Shaping a nanobody against (S)-hydroxynitrile lyase

The target is (S)-hydroxynitrile lyase, an enzyme from flowering plants. The site is a patch of loops and short strands with helices at its edge, mixing hydrophobic and polar side chains. The structures are models, and every effect on binding described here comes from a computed interface score rather than an experiment.

Target sequence: MCSRSPNPEAQKKHFVLVHGAGHGAWCWYKLSALLTSAGHNVTALDLAASGDNPKQINQVHCFADYVEPLIEFMESLPPDERVILVGHSMGGAGISIAMERFPEKISAAVFATALMPGPAISYLTIFEEVSSRLEFMDSQYRFDKGLNNPPTSAIFGPQRMTSVFYQLSPPEDLALALSSLRFFPLFDEEIKLTKEKYGSVPRVYIVCDQDLTIGEDVQRWMIKENPPHEVKMINGSDHMLMFSKPQEFFSTLQEISDQYS

Starting nanobody: QVQLVESGGGLVQAGGSLRLSCAASGITFDIQAMGWYRQAPGKERELVAGITTYDGTLYYADSVKGRFTISRDNAKNTVYLQMNSLKPEDTAVYYCAAYVPDRGLYTYWGQGTQVTVSS

Structure prediction before any mutation:
Amino acid sequence: MCSRSPNPEAQKKHFVLVHGAGHGAWCWYKLSALLTSAGHNVTALDLAASGDNPKQINQVHCFADYVEPLIEFMESLPPDERVILVGHSMGGAGISIAMERFPEKISAAVFATALMPGPAISYLTIFEEVSSRLEFMDSQYRFDKGLNNPPTSAIFGPQRMTSVFYQLSPPEDLALALSSLRFFPLFDEEIKLTKEKYGSVPRVYIVCDQDLTIGEDVQRWMIKENPPHEVKMINGSDHMLMFSKPQEFFSTLQEISDQYS
Amino acid sequence: QVQLVESGGGLVQAGGSLRLSCAASGITFDIQAMGWYRQAPGKERELVAGITTYDGTLYYADSVKGRFTISRDNAKNTVYLQMNSLKPEDTAVYYCAAYVPDRGLYTYWGQGTQVTVSS
């Protein structure tokens, strides 16, 4: 029987989704379903000591340890494959490292209300700006280097998750998060990013205007100090845009994938 | 605010034992760790022992390992320091500390309790 491709202009893309602090691949379940239903390949990673990754947080000493799953994945890509790399929150630091290591394998990097360090603005500068504006509330520290040293990792508490991260997200997604959250590392390590490598990758920042963790003013400050190729906005989203605005996030990613090959 | 109240100090002969207690009150839900420091005359304050809130991880100075034991009663927000096999060099003012997030990490201190170990 004669058949034709229903959409011969549709191009299958490969989205690689990188979670933020304390989260894991599980946080992408809605977005992954949407992208897959639209015909795309989706890889949602667990960074070290995150989600179902078997490492314990006390085995994660530096960014290299933390992002090892992402680096190994990027190394495994066929030499002619390019991906759309999406980082949420702290995952922005992770994808930035991948942009520096594998710029030729990334067709676009998407910073979804994320930390966006660059050659002119360091990770630690951004981290200090974000952390100085937030109350820790019922979150907890670990001190793997002893009490005479700064804490080495943290886990967000239920009150902070409810009021600052998920305040516009469905309650069932908050319940998933509270049952799945793990410790995330607190590094005092800088990330070296160059105009030559990191700067060669097209970047898109997605602004979330109701984000109470990384306020819009901080998001726009990072954009000003480290201008991306494009800025997109999702109105009415909390910090967890994959939960509070999954359809809008999906539509925005489709626009980005159509613009960047 | 966190308020810390120590008790249990005193005079003891070398080889003896003492048990220190520290009760935390006030806004205690965000205490990340509690512990004991000591300061002998002419010396800097040093960490003796500590315990984290989340997983109960224990910390000891090398000079007290095997002799001192820190423990915690979470229901009472109280930490204890059992000091055995005391030596004259353990003589110091012992301070309770509680570690709380405040633009990084801030340490609340108790008033201190004197421990004197006679030879």

Numbering runs sequentially along each chain, without an antibody scheme. Each step swaps binder residues in the reference, the best design so far.

What happens when Gly50Glu and Thr53Ser are made together in CDR2? Gly50 grazes the target's Leu147, and Thr53 grazes its Gln140. Predicted binding is weaker, so the starting design remains the reference. The variant has no reliable placement on the target. A carboxylate may sit poorly beside a leucine, but the two swaps cannot be judged separately.

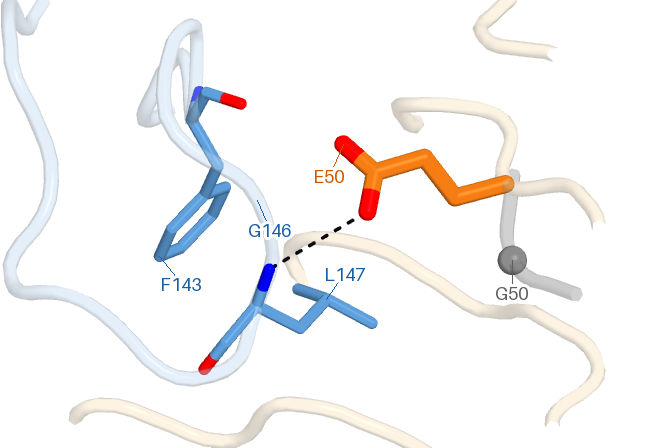
Gly50Glu beside the target's Phe143, Gly146 and Leu147, with the old side chain gray, the new one orange and target residues blue. The close-ups each come from a single predicted structure, whose polar contacts are dashed; a bond that most other predictions lack is treated as absent in the text.

How does Tyr99Leu in CDR3 fare? The tyrosine rests against the target's Leu147. The variant is superior by the score and becomes the reference. Leu99 touches Leu147 only lightly, so extra contact does not explain the gain; a smaller, nonpolar side chain may simply fit more easily.

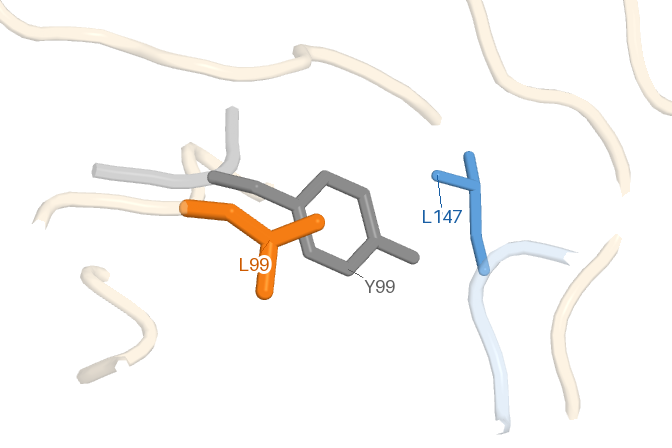
Tyr99Leu beside the target's Leu147.

What does Tyr54Leu do in CDR2? The tyrosine lies against the target's Gln140, Ile155 and Phe183. The prediction is about level, and the reference stays. Leu54 keeps only Phe183. Elsewhere, the binder's Phe29 gains contact with Asp138 and its Thr52 with Phe143 and Leu147, while its Tyr59 loses Gly146 and a hydrogen bond to the Phe143 backbone. These changes may roughly cancel.

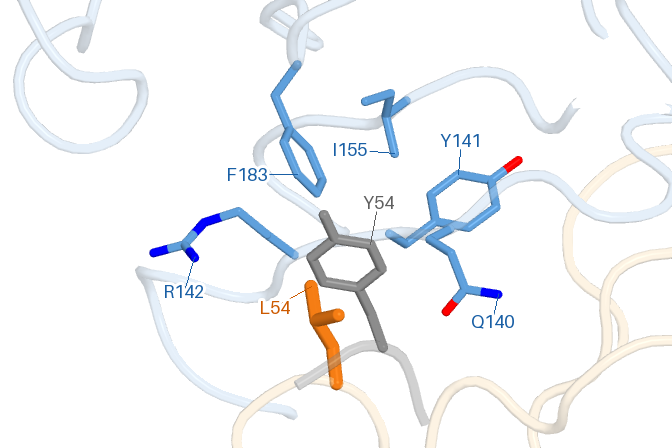
Tyr54Leu among the target's Gln140, Tyr141, Arg142, Ile155 and Phe183.

Does Arg103Lys in CDR3 matter, when the arginine has no steady contact with the target? The variant comes out behind in the prediction and is dropped. Lys103 brushes the target's Leu134, and the binder's Leu47 gains Leu147, but its Gln32 and Leu105 lose Phe143 and its Pro101 loses Phe136. Although the charge is preserved, the binder seems to shift away from these aromatic rings.

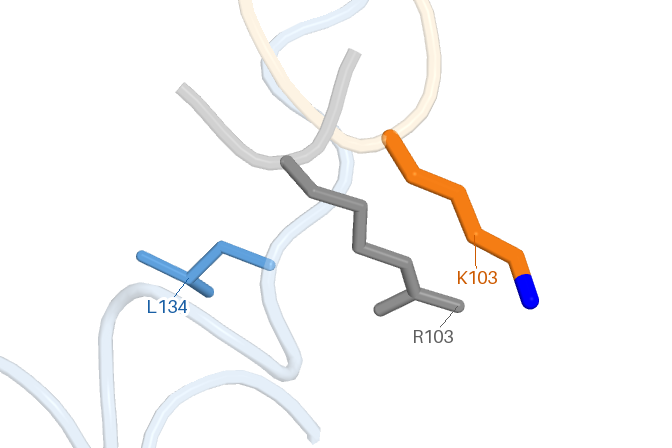
Arg103Lys near the target's Leu134, with the old binder laid onto the new pose.

What follows from pairing Ile31Ser in CDR1 with Leu99Val? Ile31 lightly touches the target's Gln140, as Leu99 does its Leu147. Predicted binding is far weaker, and neither swap is kept. The model cannot place this variant with confidence. Both swaps remove hydrophobic bulk, which may support the binding loops, but either could be responsible.

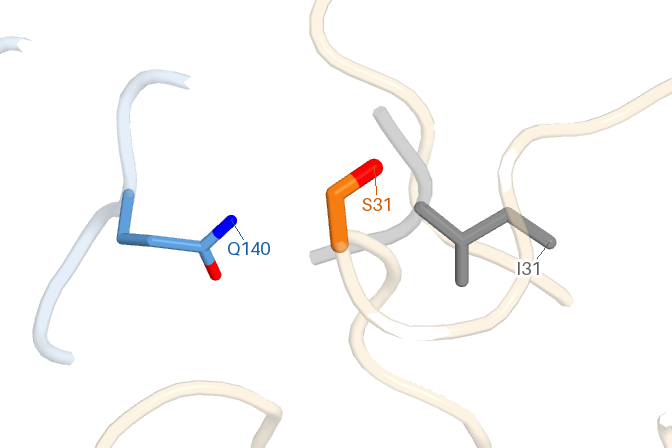
Ile31Ser near the target's Gln140, with the variant laid onto the earlier design's pose.

How does Tyr54Arg compare? The tyrosine again starts against the target's Gln140, Ile155 and Phe183. The variant is far inferior by the score and is set aside, with no dependable pose. Since leucine is tolerated, charge is a likelier cause than the missing ring: this spot is partly hydrophobic and lies near the target's Arg142.

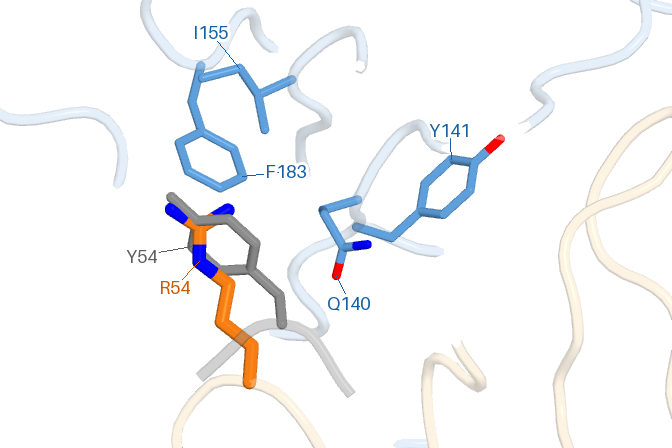
Tyr54Arg among the target's Gln140, Tyr141, Ile155 and Phe183.

What is the effect of Asp30Ser in CDR1? The aspartate just reaches the target's Met137. The variant comes out ahead in the prediction and is the new reference. Ser30 makes the same faint contact, which leaves the gain unexplained, though shedding a negative charge near the target's Asp138 could help.

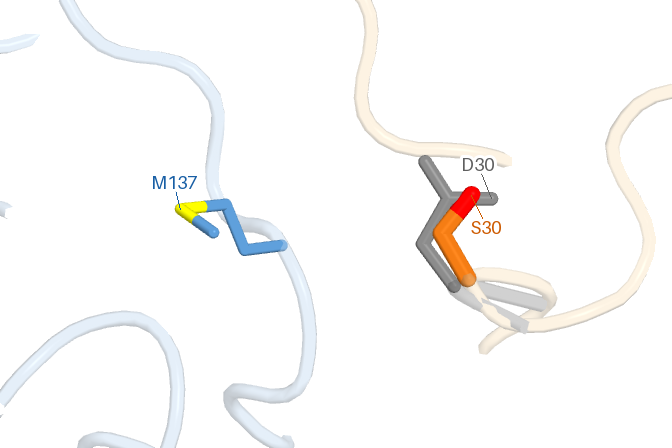
Asp30Ser beside the target's Met137.

What about Gln32Tyr in CDR1? The glutamine hydrogen-bonds to the backbone of the target's Ser139 and Tyr141 and lies against Tyr141 and Phe143. Predicted binding is much weaker, so Gln32 stays. No convincing pose emerges. A glutamine amide can both donate and accept hydrogen bonds along an exposed backbone, and the bulkier tyrosine probably cannot match that geometry.

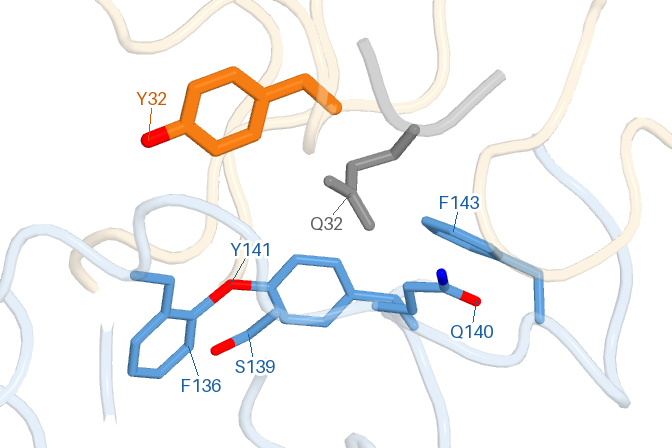
Gln32Tyr among the target's Phe136, Ser139, Gln140, Tyr141 and Phe143.

How does Tyr54Leu fare alongside Leu105Gly in CDR3? In this reference Tyr54 contacts the target's Gln140, Arg142 and Phe183, while Leu105 nestles against its Tyr141, Phe143 and Pro151. The pair falls far behind in the prediction and is discarded, its placement uncertain. Because Tyr54Leu alone changed little in an earlier reference, suspicion falls on Leu105Gly, which strips a side chain from a hydrophobic patch.

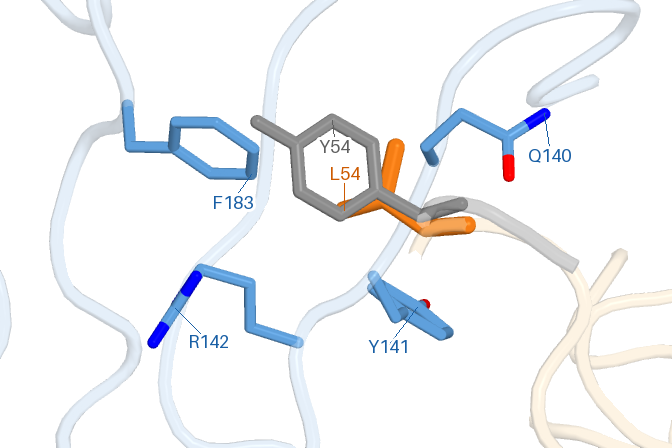
Tyr54Leu among the target's Gln140, Tyr141, Arg142 and Phe183.

What does Arg103Val do? The arginine now donates a hydrogen bond to the backbone of the target's Ser132. The variant is inferior by the score, and Arg103 remains. Valine cannot make that bond and only skims Ser132, Leu134 and Glu135. With lysine also behind, arginine's reach and guanidinium group may matter more than charge alone.

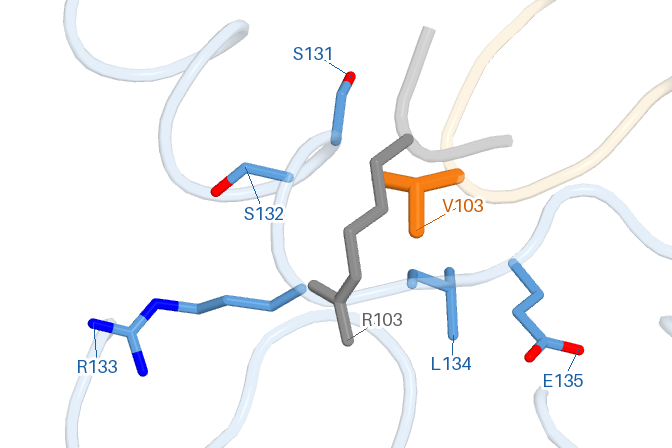
Arg103Val beside the target's Ser131, Ser132, Arg133, Leu134 and Glu135.

What comes of combining Tyr59Leu in CDR2 with Leu105Tyr? Here Tyr59 only brushes the target's Leu147, and Leu105 sits against its Tyr141, Phe143 and Pro151. Predicted binding is far weaker, leaving the reference unchanged. The model finds no trustworthy arrangement. Tyrosine may be too large for the space Leu105 fills, though losing the Tyr59 ring could also contribute.

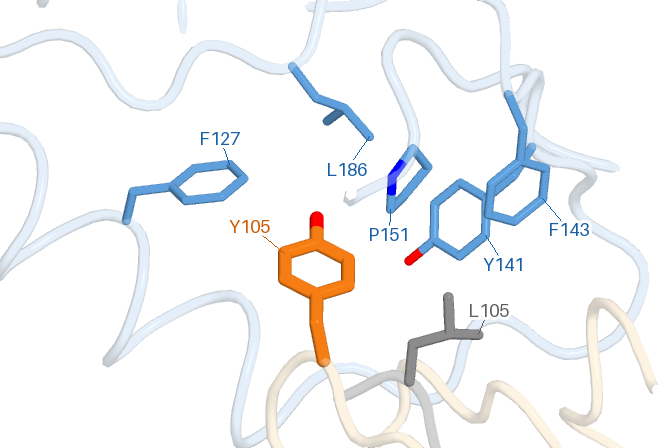
Leu105Tyr among the target's Phe127, Tyr141, Phe143, Pro151 and Leu186.

How does the design respond to Pro101Ala in CDR3? The proline leans on the target's Phe136. The variant is superior by the score and takes over as the reference. Ala101 contacts both Phe136 and Tyr141, and the binder's framework Tyr37 regains a hydrogen bond to Asn148. Removing the proline ring may let the loop settle closer to the aromatic side chains.

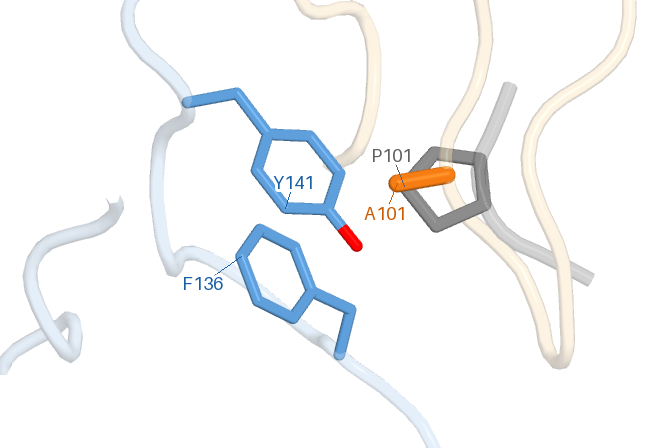
Pro101Ala beside the target's Phe136 and Tyr141.

What do Asp102Val and Thr107Arg do together in CDR3? Asp102 sits near the target's like-charged Glu135, and Thr107 has no lasting target contact. Predicted binding is stronger, and both swaps enter the reference. Val102 forms a backbone-to-backbone hydrogen bond with Phe136, Arg107 bonds to the Leu147 backbone, and the binder's Leu99 sits more firmly against Leu147. Relieved repulsion and new hydrogen bonds are both plausible causes, and neither swap can claim the credit alone.

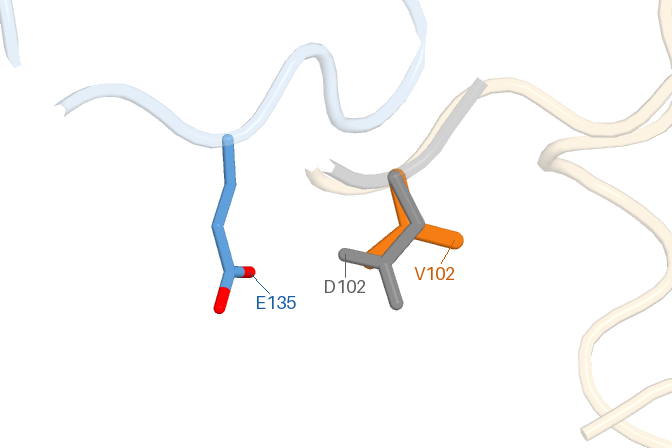
Asp102Val beside the target's Glu135.

What results from Tyr54Trp with Gly104Lys in CDR3? Tyr54 contacts the target's Gln140 and Phe183, while Gly104 makes no consistent contact. The pair comes out ahead in the prediction and becomes the reference. Trp54 keeps Gln140 but loses Phe183, and Lys104 forms a salt bridge with the target's Glu128. That bridge is an appealing explanation, but neither swap is tested alone.

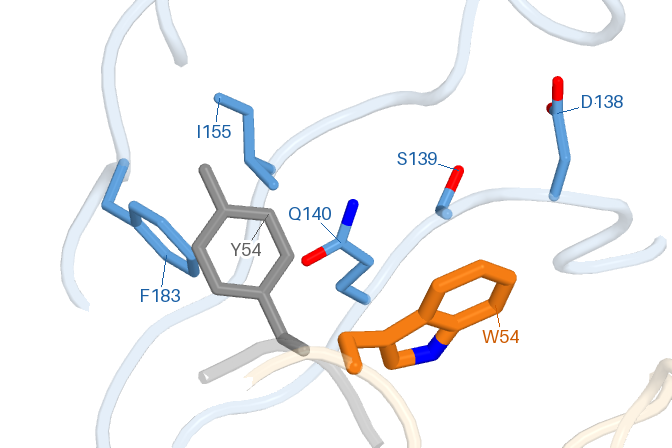
Tyr54Trp among the target's Asp138, Ser139, Gln140, Ile155 and Phe183.

This design is the best overall, with a confidently modelled interface and predicted binding far stronger than at the start. It carries Asp30Ser, Tyr54Trp, Tyr99Leu, Pro101Ala, Asp102Val, Gly104Lys and Thr107Arg.

Final nanobody: QVQLVESGGGLVQAGGSLRLSCAASGITFSIQAMGWYRQAPGKERELVAGITTWDGTLYYADSVKGRFTISRDNAKNTVYLQMNSLKPEDTAVYYCAALVAVRKLYRYWGQGTQVTVSS

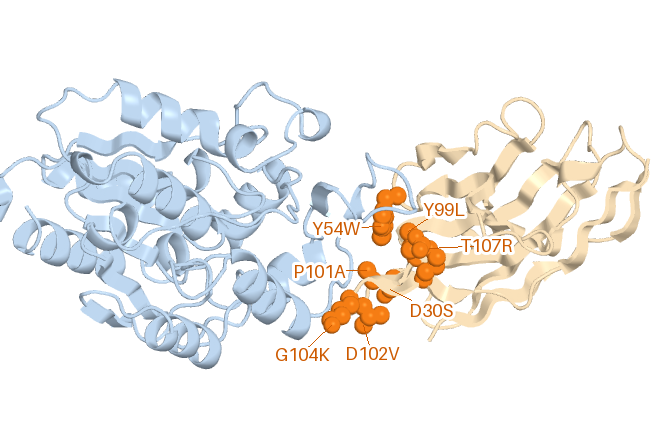
The final complex, with the target pale blue, the binder pale orange and side chains that differ from the start as orange spheres.

The predictions favor a binder that covers the target's Phe136, Tyr141, Phe143 and Leu147 with modest nonpolar side chains, as Leu99, Ala101 and Leu105 do. Hydrogen bonds surround this core: the binder's Gln32 reaches the Ser139 and Tyr141 backbone, Tyr59, Val102 and Arg107 reach the backbone of Phe143, Phe136 and Leu147 respectively, and Tyr37 meets Asn148. Toward the target's acidic Glu128 and Glu135, the favored CDR3 has uncharged Val102, Arg103 and Lys104. Binder position 54 accepts a large uncharged side chain, and position 30 prefers serine to aspartate.

The predictions argue against tyrosine at binder position 32, arginine at 54, and lysine or valine at 103. Less certainly, since the evidence comes from paired swaps, they discourage acidic residues at 50 and 102, trimming Ile31 and Leu99 together, and replacing Leu105 with glycine or tyrosine.